# Substitutions in a minibinder against THEM4

The target was the acyl-coenzyme A thioesterase THEM4 from Actinomycetota, possibly a single domain of it. Its site centred on an exposed β-strand, flanked by helices and loops.

Target sequence: MHLVAHAGEGQDLTAVFTVTENHQGAPGLAHGGLLSLAFDEALGKLMWLIRSPAVTARLETDFILPVPMGTTLHITAEITGQVNRKVYCSAVGRLGSPDGPIAVRAASLYVIVPMQHFLDNAPKEYLEHVTAHPELLAFVDPEFEINP

Starting binder, 75 residues: GWRSRIEIMAPDYESPEGFKVREAMVQIMDIVNANDGNLSEEQKAEIQKIIDEYKEKYPDFKLSFENTPFTEEDQ

Structure prediction before any mutation:
Amino acid sequence: MHLVAHAGEGQDLTAVFTVTENHQGAPGLAHGGLLSLAFDEALGKLMWLIRSPAVTARLETDFILPVPMGTTLHITAEITGQVNRKVYCSAVGRLGSPDGPIAVRAASLYVIVPMQHFLDNAPKEYLEHVTAHPELLAFVDPEFEINP
Amino acid sequence: GWRSRIEIMAPDYESPEGFKVREAMVQIMDIVNANDGNLSEEQKAEIQKIIDEYKEKYPDFKLSFENTPFTEEDQ
Repeated sequence: MHLVAHAGEGQDLTAVFTVTENHQGAPGLAHGGLLSLAFDEALGKLMWLIRSPAVTARLETDFILPVPMGTTLHITAEITGQVNRKVYCSAVGRLGSPDGPIAVRAASLYVIVPMQHFLDNAPKEYLEHVTAHPELLAFVDPEFEINP
Repeated sequence: GWRSRIEIMAPDYESPEGFKVREAMVQIMDIVNANDGNLSEEQKAEIQKIIDEYKEKYPDFKLSFENTPFTEEDQ
């Protein structure tokens, strides 16, 4: 999955998702499941920006325009509210540029869990990625590259 | 356009089962066609099978999936 993200100044971020042949659904178009996964990943990075590990309780994805193969999807995401341990986030994805037409919207609900509970129970591959690259969670340098 | 909604309702999200929602989301969204919005009866049955298997394995959790058309401005 080719997602590159940059933290904003607040509780927001920008990301770019490049649609490749591995992301194809209908002929010539991006797969809806992979689009939803890309948005969940981008929205989930907001939780690490506020140092709050969480589980996904809801993911809504609005498919507005087709996303052609070979395009870049410019994603902006933000935390829209929080009630106790429930954190609400939203994102939009624009075709081709930050000023392009909106093709996808997403909204998510995350429930904050204790860090040790997350470390004990999250999927192994996800934990290996996050623990090997803890700097991904801060995004204090927009040119910061994820180190394998 | 169309809207896909995946949700888990649970009495305690801090249980280990709360982390299995991502796996179910991936499985369901692999079936869903982002740019057509129309699910065949076969695709609906496959999604229902995933929901049923999740409920059988994690009976304290309720996994739901909705796929609905909506009208925004024409594109």

All structures and outcomes here were computed predictions, not measurements.

Binder residues 2 to 8 paired with target A57 to F63 through backbone hydrogen bonds, while binder R3, R5 and E7 formed salt bridges with target D62, E60 and R58. The binder's first helix and nearby loops covered the adjoining surface. Each round made substitutions in the incumbent, the best binder so far.

## Round 1

Changing S to R at position 4 and I to Q at position 6 gave a far weaker predicted binder than the start. The original residues had paired with target T61 and L59, but the variant could not be placed reliably. Two long polar side chains may have disturbed the strand pairing.

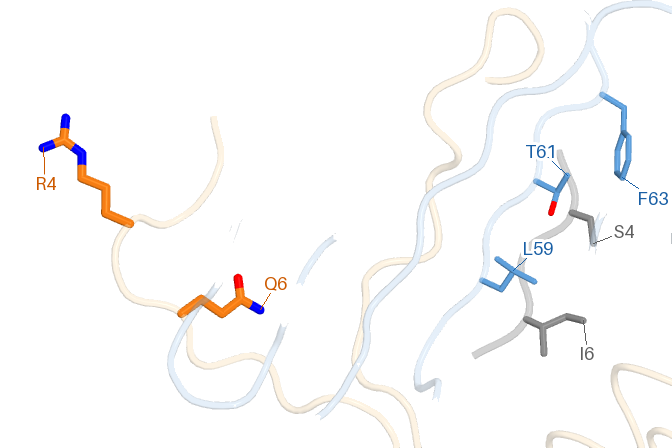
Substitutions S to R at 4 and I to Q at 6, overlaid on the earlier pose, with old side chains gray, new ones orange and target L59, T61 and F63 blue. The close-ups each come from a single predicted structure, whose polar contacts are dashed; some don't hold up in repeat predictions, and the text doesn't count them.

## Round 2

Changing S to R at position 4, R to Y at 22 and N to M at 33 made predicted binding far inferior. No dependable pose emerged. Tyrosine could not replace the salt bridge from binder R22 to target D40, though arginine at 4, shared with round 1, was also suspect.

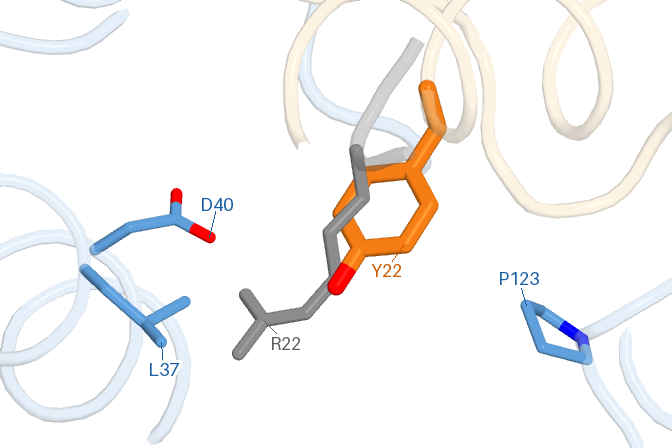
R to Y at 22, overlaid on the earlier pose near target L37, D40 and P123.

## Round 3

With G to Y at position 18 and D to E at 74, binding was expected to be stronger. Glycine had only grazed target V55, whereas tyrosine lay against V55 and T56 and hydrogen-bonded to the T56 backbone. Position 74 made no lasting contact either way, so the ring filling empty space was the likelier cause. Both substitutions were carried forward.

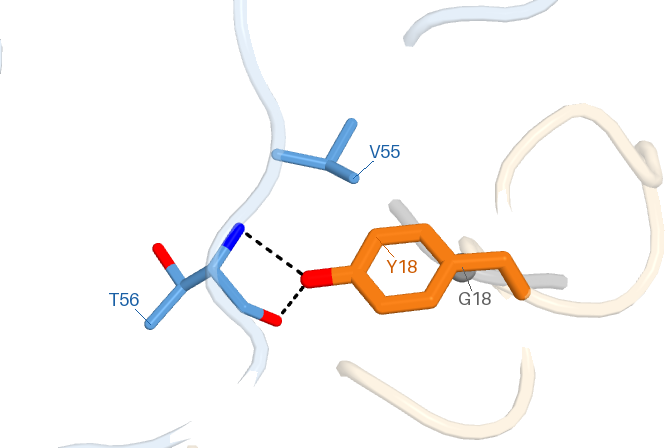
G to Y at 18, beside target V55 and T56.

## Round 4

Changing S to T at position 4 and A to Q at 34 registered as neutral for predicted affinity. Threonine, which suits strands, preserved the backbone bond to target T61, while glutamine gave up only glancing contacts with target H31 and G33. Neither was kept.

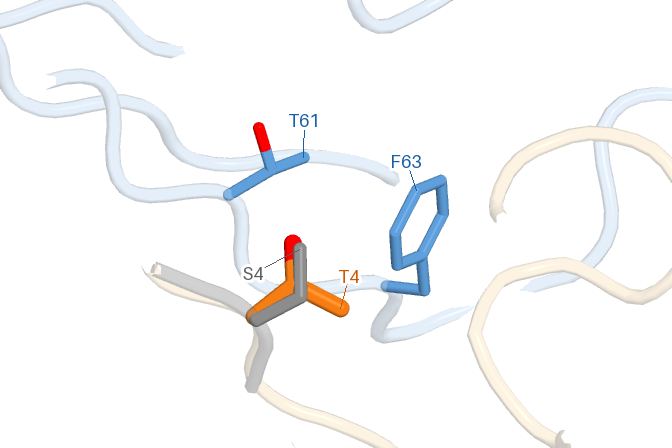
S to T at 4, beside target T61 and F63.

## Round 5

The outcome of E to S at position 14 was a gain in predicted binding. Glutamate had formed a salt bridge with target R85 and rested against V113, P114 and H117. Serine gave up R85 and P114 but still met V113 and hydrogen-bonded to H117, suggesting that a compact residue mattered more here than the charge pair. This variant became the incumbent.

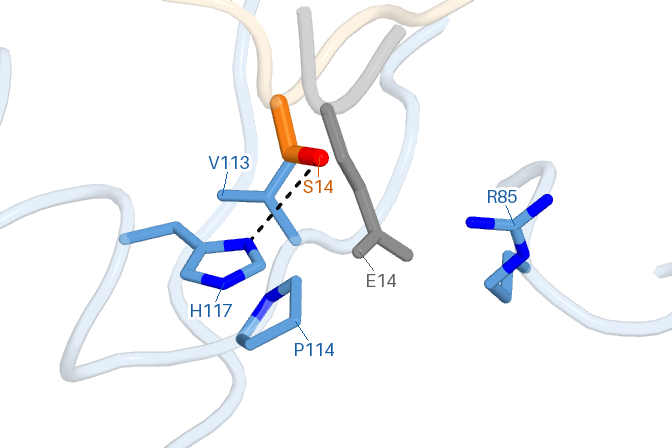
E to S at 14, among target R85, V113, P114 and H117.

## Round 6

Changing R to P at position 3 and E to N at 72 produced a much weaker modelled binder. The salt bridge to target D62 vanished, the binder shifted, and its W2 lost the backbone bond to target F63. Proline probably distorted the strand, since binder E72 had been only marginally involved.

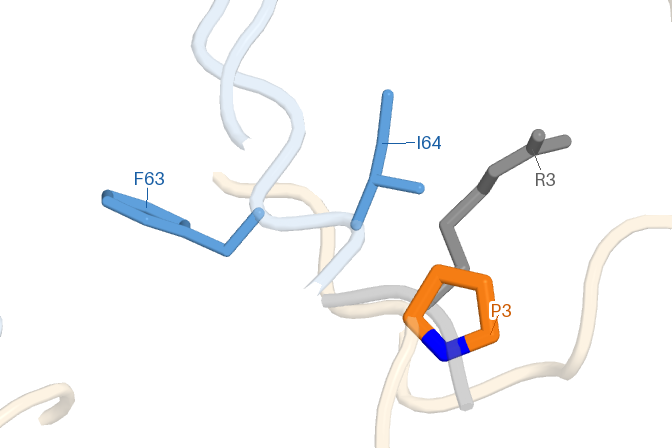
R to P at 3 near target F63 and I64, with the old binder overlaid on the new pose.

## Round 7

With V to I at position 26 and F to L at 70, predicted binding was far inferior to the incumbent's. Isoleucine brushed target H31 and G33, and leucine kept target I64 but lost D62. The binder moved, loosening contacts at its S14 and F19. Either substitution could have been responsible.

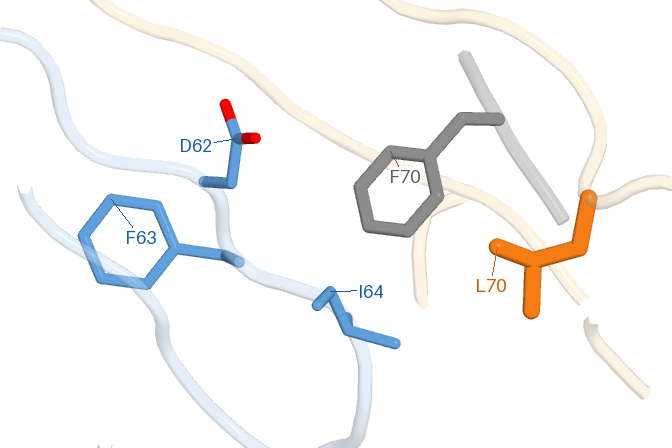
F to L at 70, beside target D62, F63 and I64.

## Round 8

Changing R to L at position 3 was expected to weaken binding. Arginine had lain against target D62 in a salt bridge, whereas leucine only skimmed T61 and D62. This lone substitution suggested that the charge pair contributed.

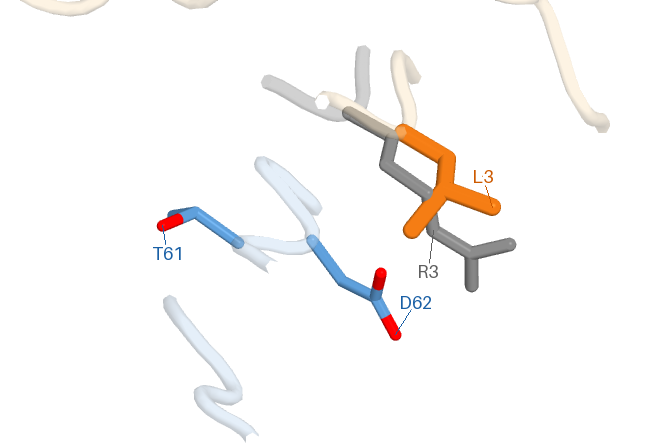
R to L at 3, beside target T61 and D62.

## Round 9

Changing E to D at position 72 came out about even in computed affinity and was not kept. Both acids just reached target I64, so shortening the side chain altered little.

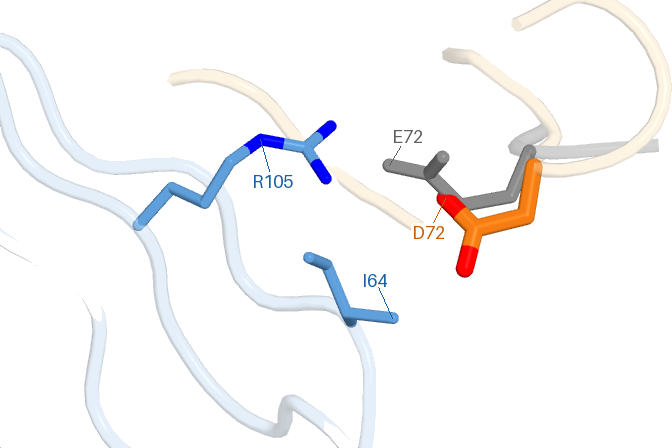
E to D at 72, near target I64 and R105.

## Round 10

The result of E to D at position 7, R to A at 22 and F to W at 70 was a loss of predicted binding. Aspartate retained the salt bridge to target R58, and tryptophan still covered target D62 and I64. Alanine lost the bridge to target D40, the most plausible cause, though it was not isolated.

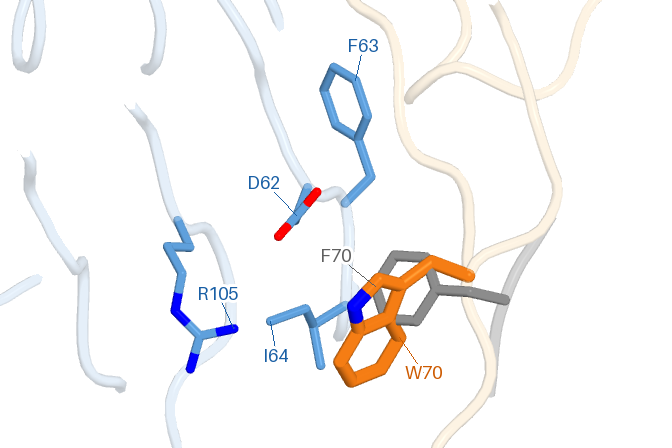
F to W at 70, near target D62, F63, I64 and R105.

## Round 11

Changing E to P at position 7 gave a far weaker predicted binder. Proline still touched target R58 but could not pair with its charge. Its constrained backbone probably also strained the strand.

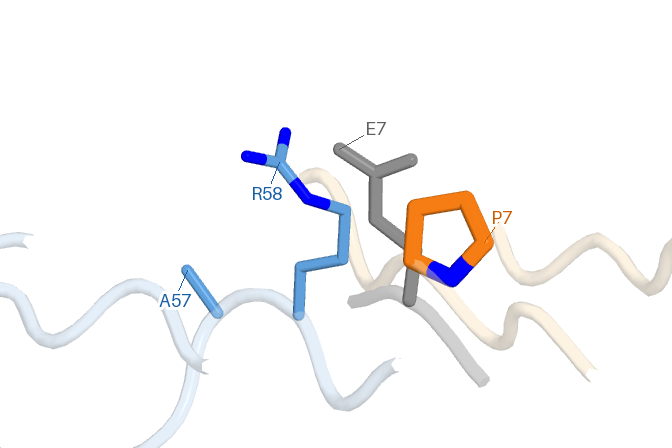
E to P at 7, beside target A57 and R58.

## Round 12

With R to K at position 3 and D to I at 30, modelled binding fell below the incumbent's. Lysine kept the salt bridge to target D62 without arginine's close packing, and position 30 lost a backbone hydrogen bond with target H31. Either loss might have mattered.

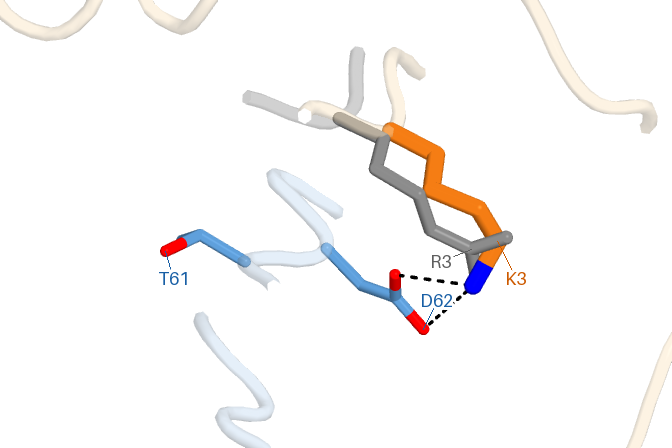
R to K at 3, beside target T61 and D62.

## Round 13

Changing W to M at position 2 was expected to make binding weaker. Both residues made the same backbone bond to target F63, so the contacts did not explain the difference.

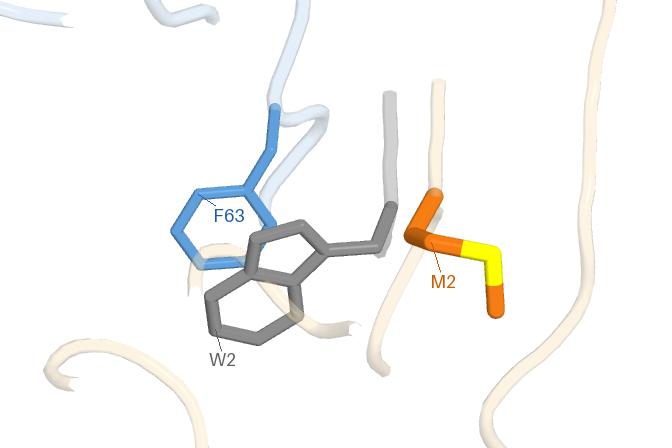
W to M at 2, beside target F63.

## Round 14

Changing R to D at position 3 and M to Q at 29 registered as a predicted affinity loss. Aspartate put a negative charge beside target D62, presumably turning attraction into repulsion. In a shifted pose, glutamine met target L59 instead of methionine's partners, G33 and L37.

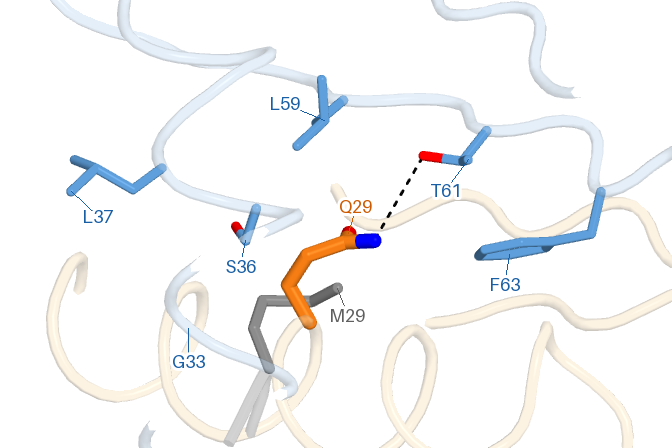
M to Q at 29, among target G33, S36, L37 and L59.

## Round 15

The outcome of V to E at position 32 was no real change in predicted binding, and the incumbent stayed. Backbone hydrogen bonds with target H31 and G33 gave way to light contacts, suggesting some tolerance in this binder loop.

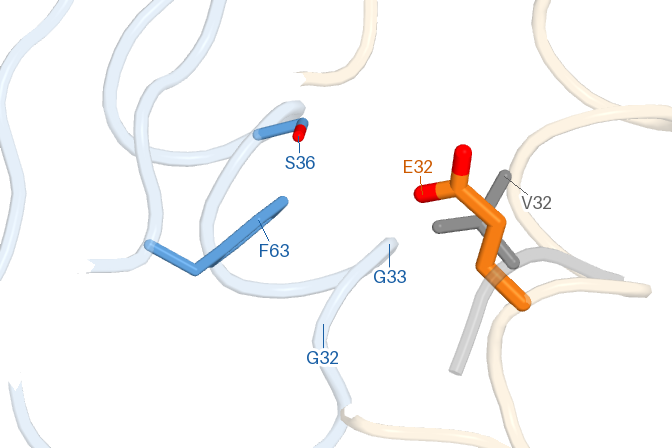
V to E at 32, near target G32, G33, S36 and F63.

## Round 16

Changing R to Q at position 22, D to Y at 30 and A to E at 34 gave a weaker predicted binder. Glutamine traded the salt bridge with target D40 for a hydrogen bond to the T56 backbone. Tyrosine leaned on target G33 but lost the bond to H31, while position 34 stayed peripheral. The new contacts apparently did not compensate.

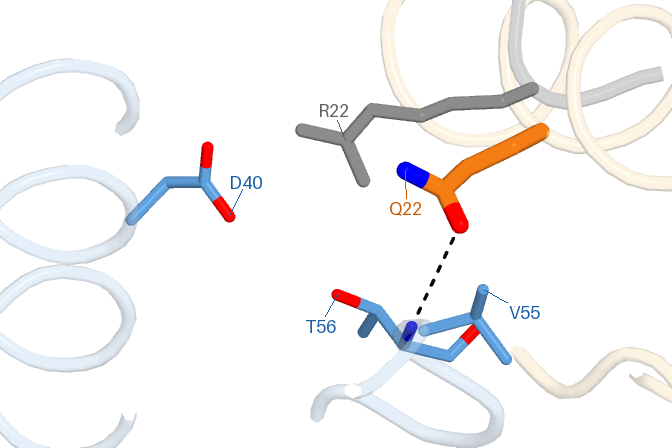
R to Q at 22, near target D40, V55 and T56.

## Round 17

With M to K at position 25, V to H at 32 and N to L at 33, predicted binding was far inferior. The variant had no trustworthy placement from which to read contacts. Methionine had rested on target T56, and burying a charge there was one possible cost.

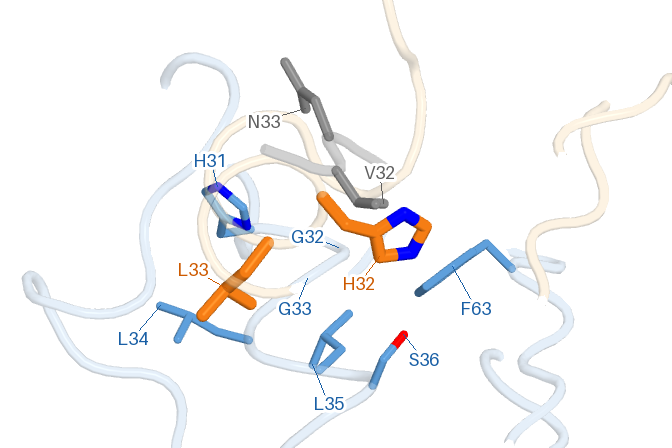
N to L at 33 and V to H at 32, overlaid on the earlier pose near target H31 to S36 and F63.

## Round 18

Changing I to W at position 8, F to A at 19 and A to R at 34 was expected to weaken binding greatly. Tryptophan added contacts along target T56 to L59, and arginine reached target G25 and A26. However, phenylalanine had nestled among target V55, F118, N121, A122 and P123, where alanine scarcely reached N121. Emptying that largely hydrophobic pocket probably outweighed the additions.

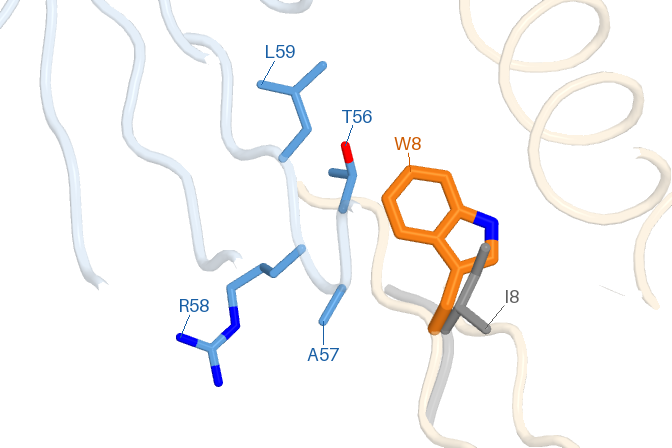
I to W at 8, along target T56 to L59.

## Round 19

Changing S to V at position 4, S to G at 14 and F to L at 70 registered as a predicted affinity gain, and all three were kept. Valine, a good strand former, held the backbone bond to target T61 and added packing against F63. Glycine made backbone hydrogen bonds with target H117 and N121, while leucine kept target D62 but lost I64. None could be credited alone, although leucine's presence here cast suspicion on the isoleucine in round 7.

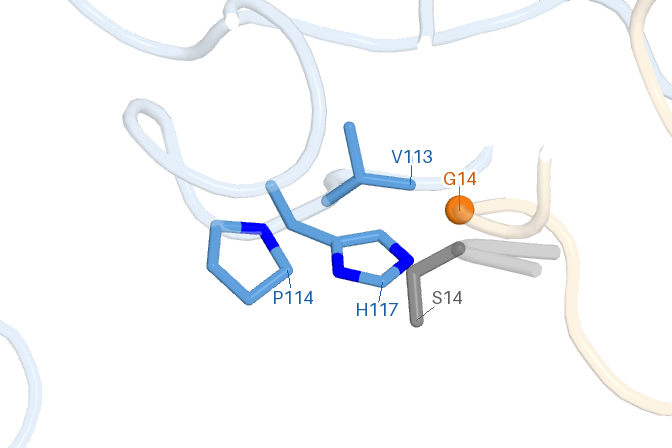
S to G at 14, near target V113, P114 and H117.

## The final design

The best design overall came from round 19: GWRVRIEIMAPDYGSPEYFKVREAMVQIMDIVNANDGNLSEEQKAEIQKIIDEYKEKYPDFKLSFENTPLTEEEQ

It differed from the start by carrying V4, G14, Y18, L70 and E74, and its predicted binding was far stronger, with a confidently modelled interface.

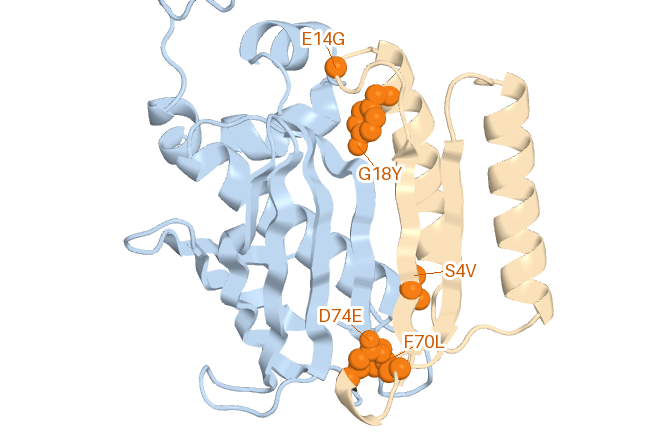
The final complex, with the target pale blue, the binder pale orange and side chains that differ from the start as orange spheres.

## What this target wanted

The predictions favored a regular binder strand paired with target A57 to F63, with complementary charges: binder R3 against target D62, R5 against E60, and E7 against R58. Tryptophan was preferred over methionine at binder position 2, and serine, threonine or valine fitted at 4.

On the binder helix, they favored aromatic rings at 18 and 19, against target V55 and T56 and in the pocket by target F118. The best designs also kept R22 opposite target D40 and methionines at 25 and 29, although all the helix evidence came from combined substitutions. Binder position 14 did best with a small residue able to hydrogen-bond to target H117, while 32 and 72 each tolerated an acidic replacement.

The predictions argued against proline in the strand and against replacing binder R3. With less certainty about individual causes, they also disfavored arginine at 4, losing the positive charge at 22 and removing the ring at 19, even when new contacts appeared elsewhere.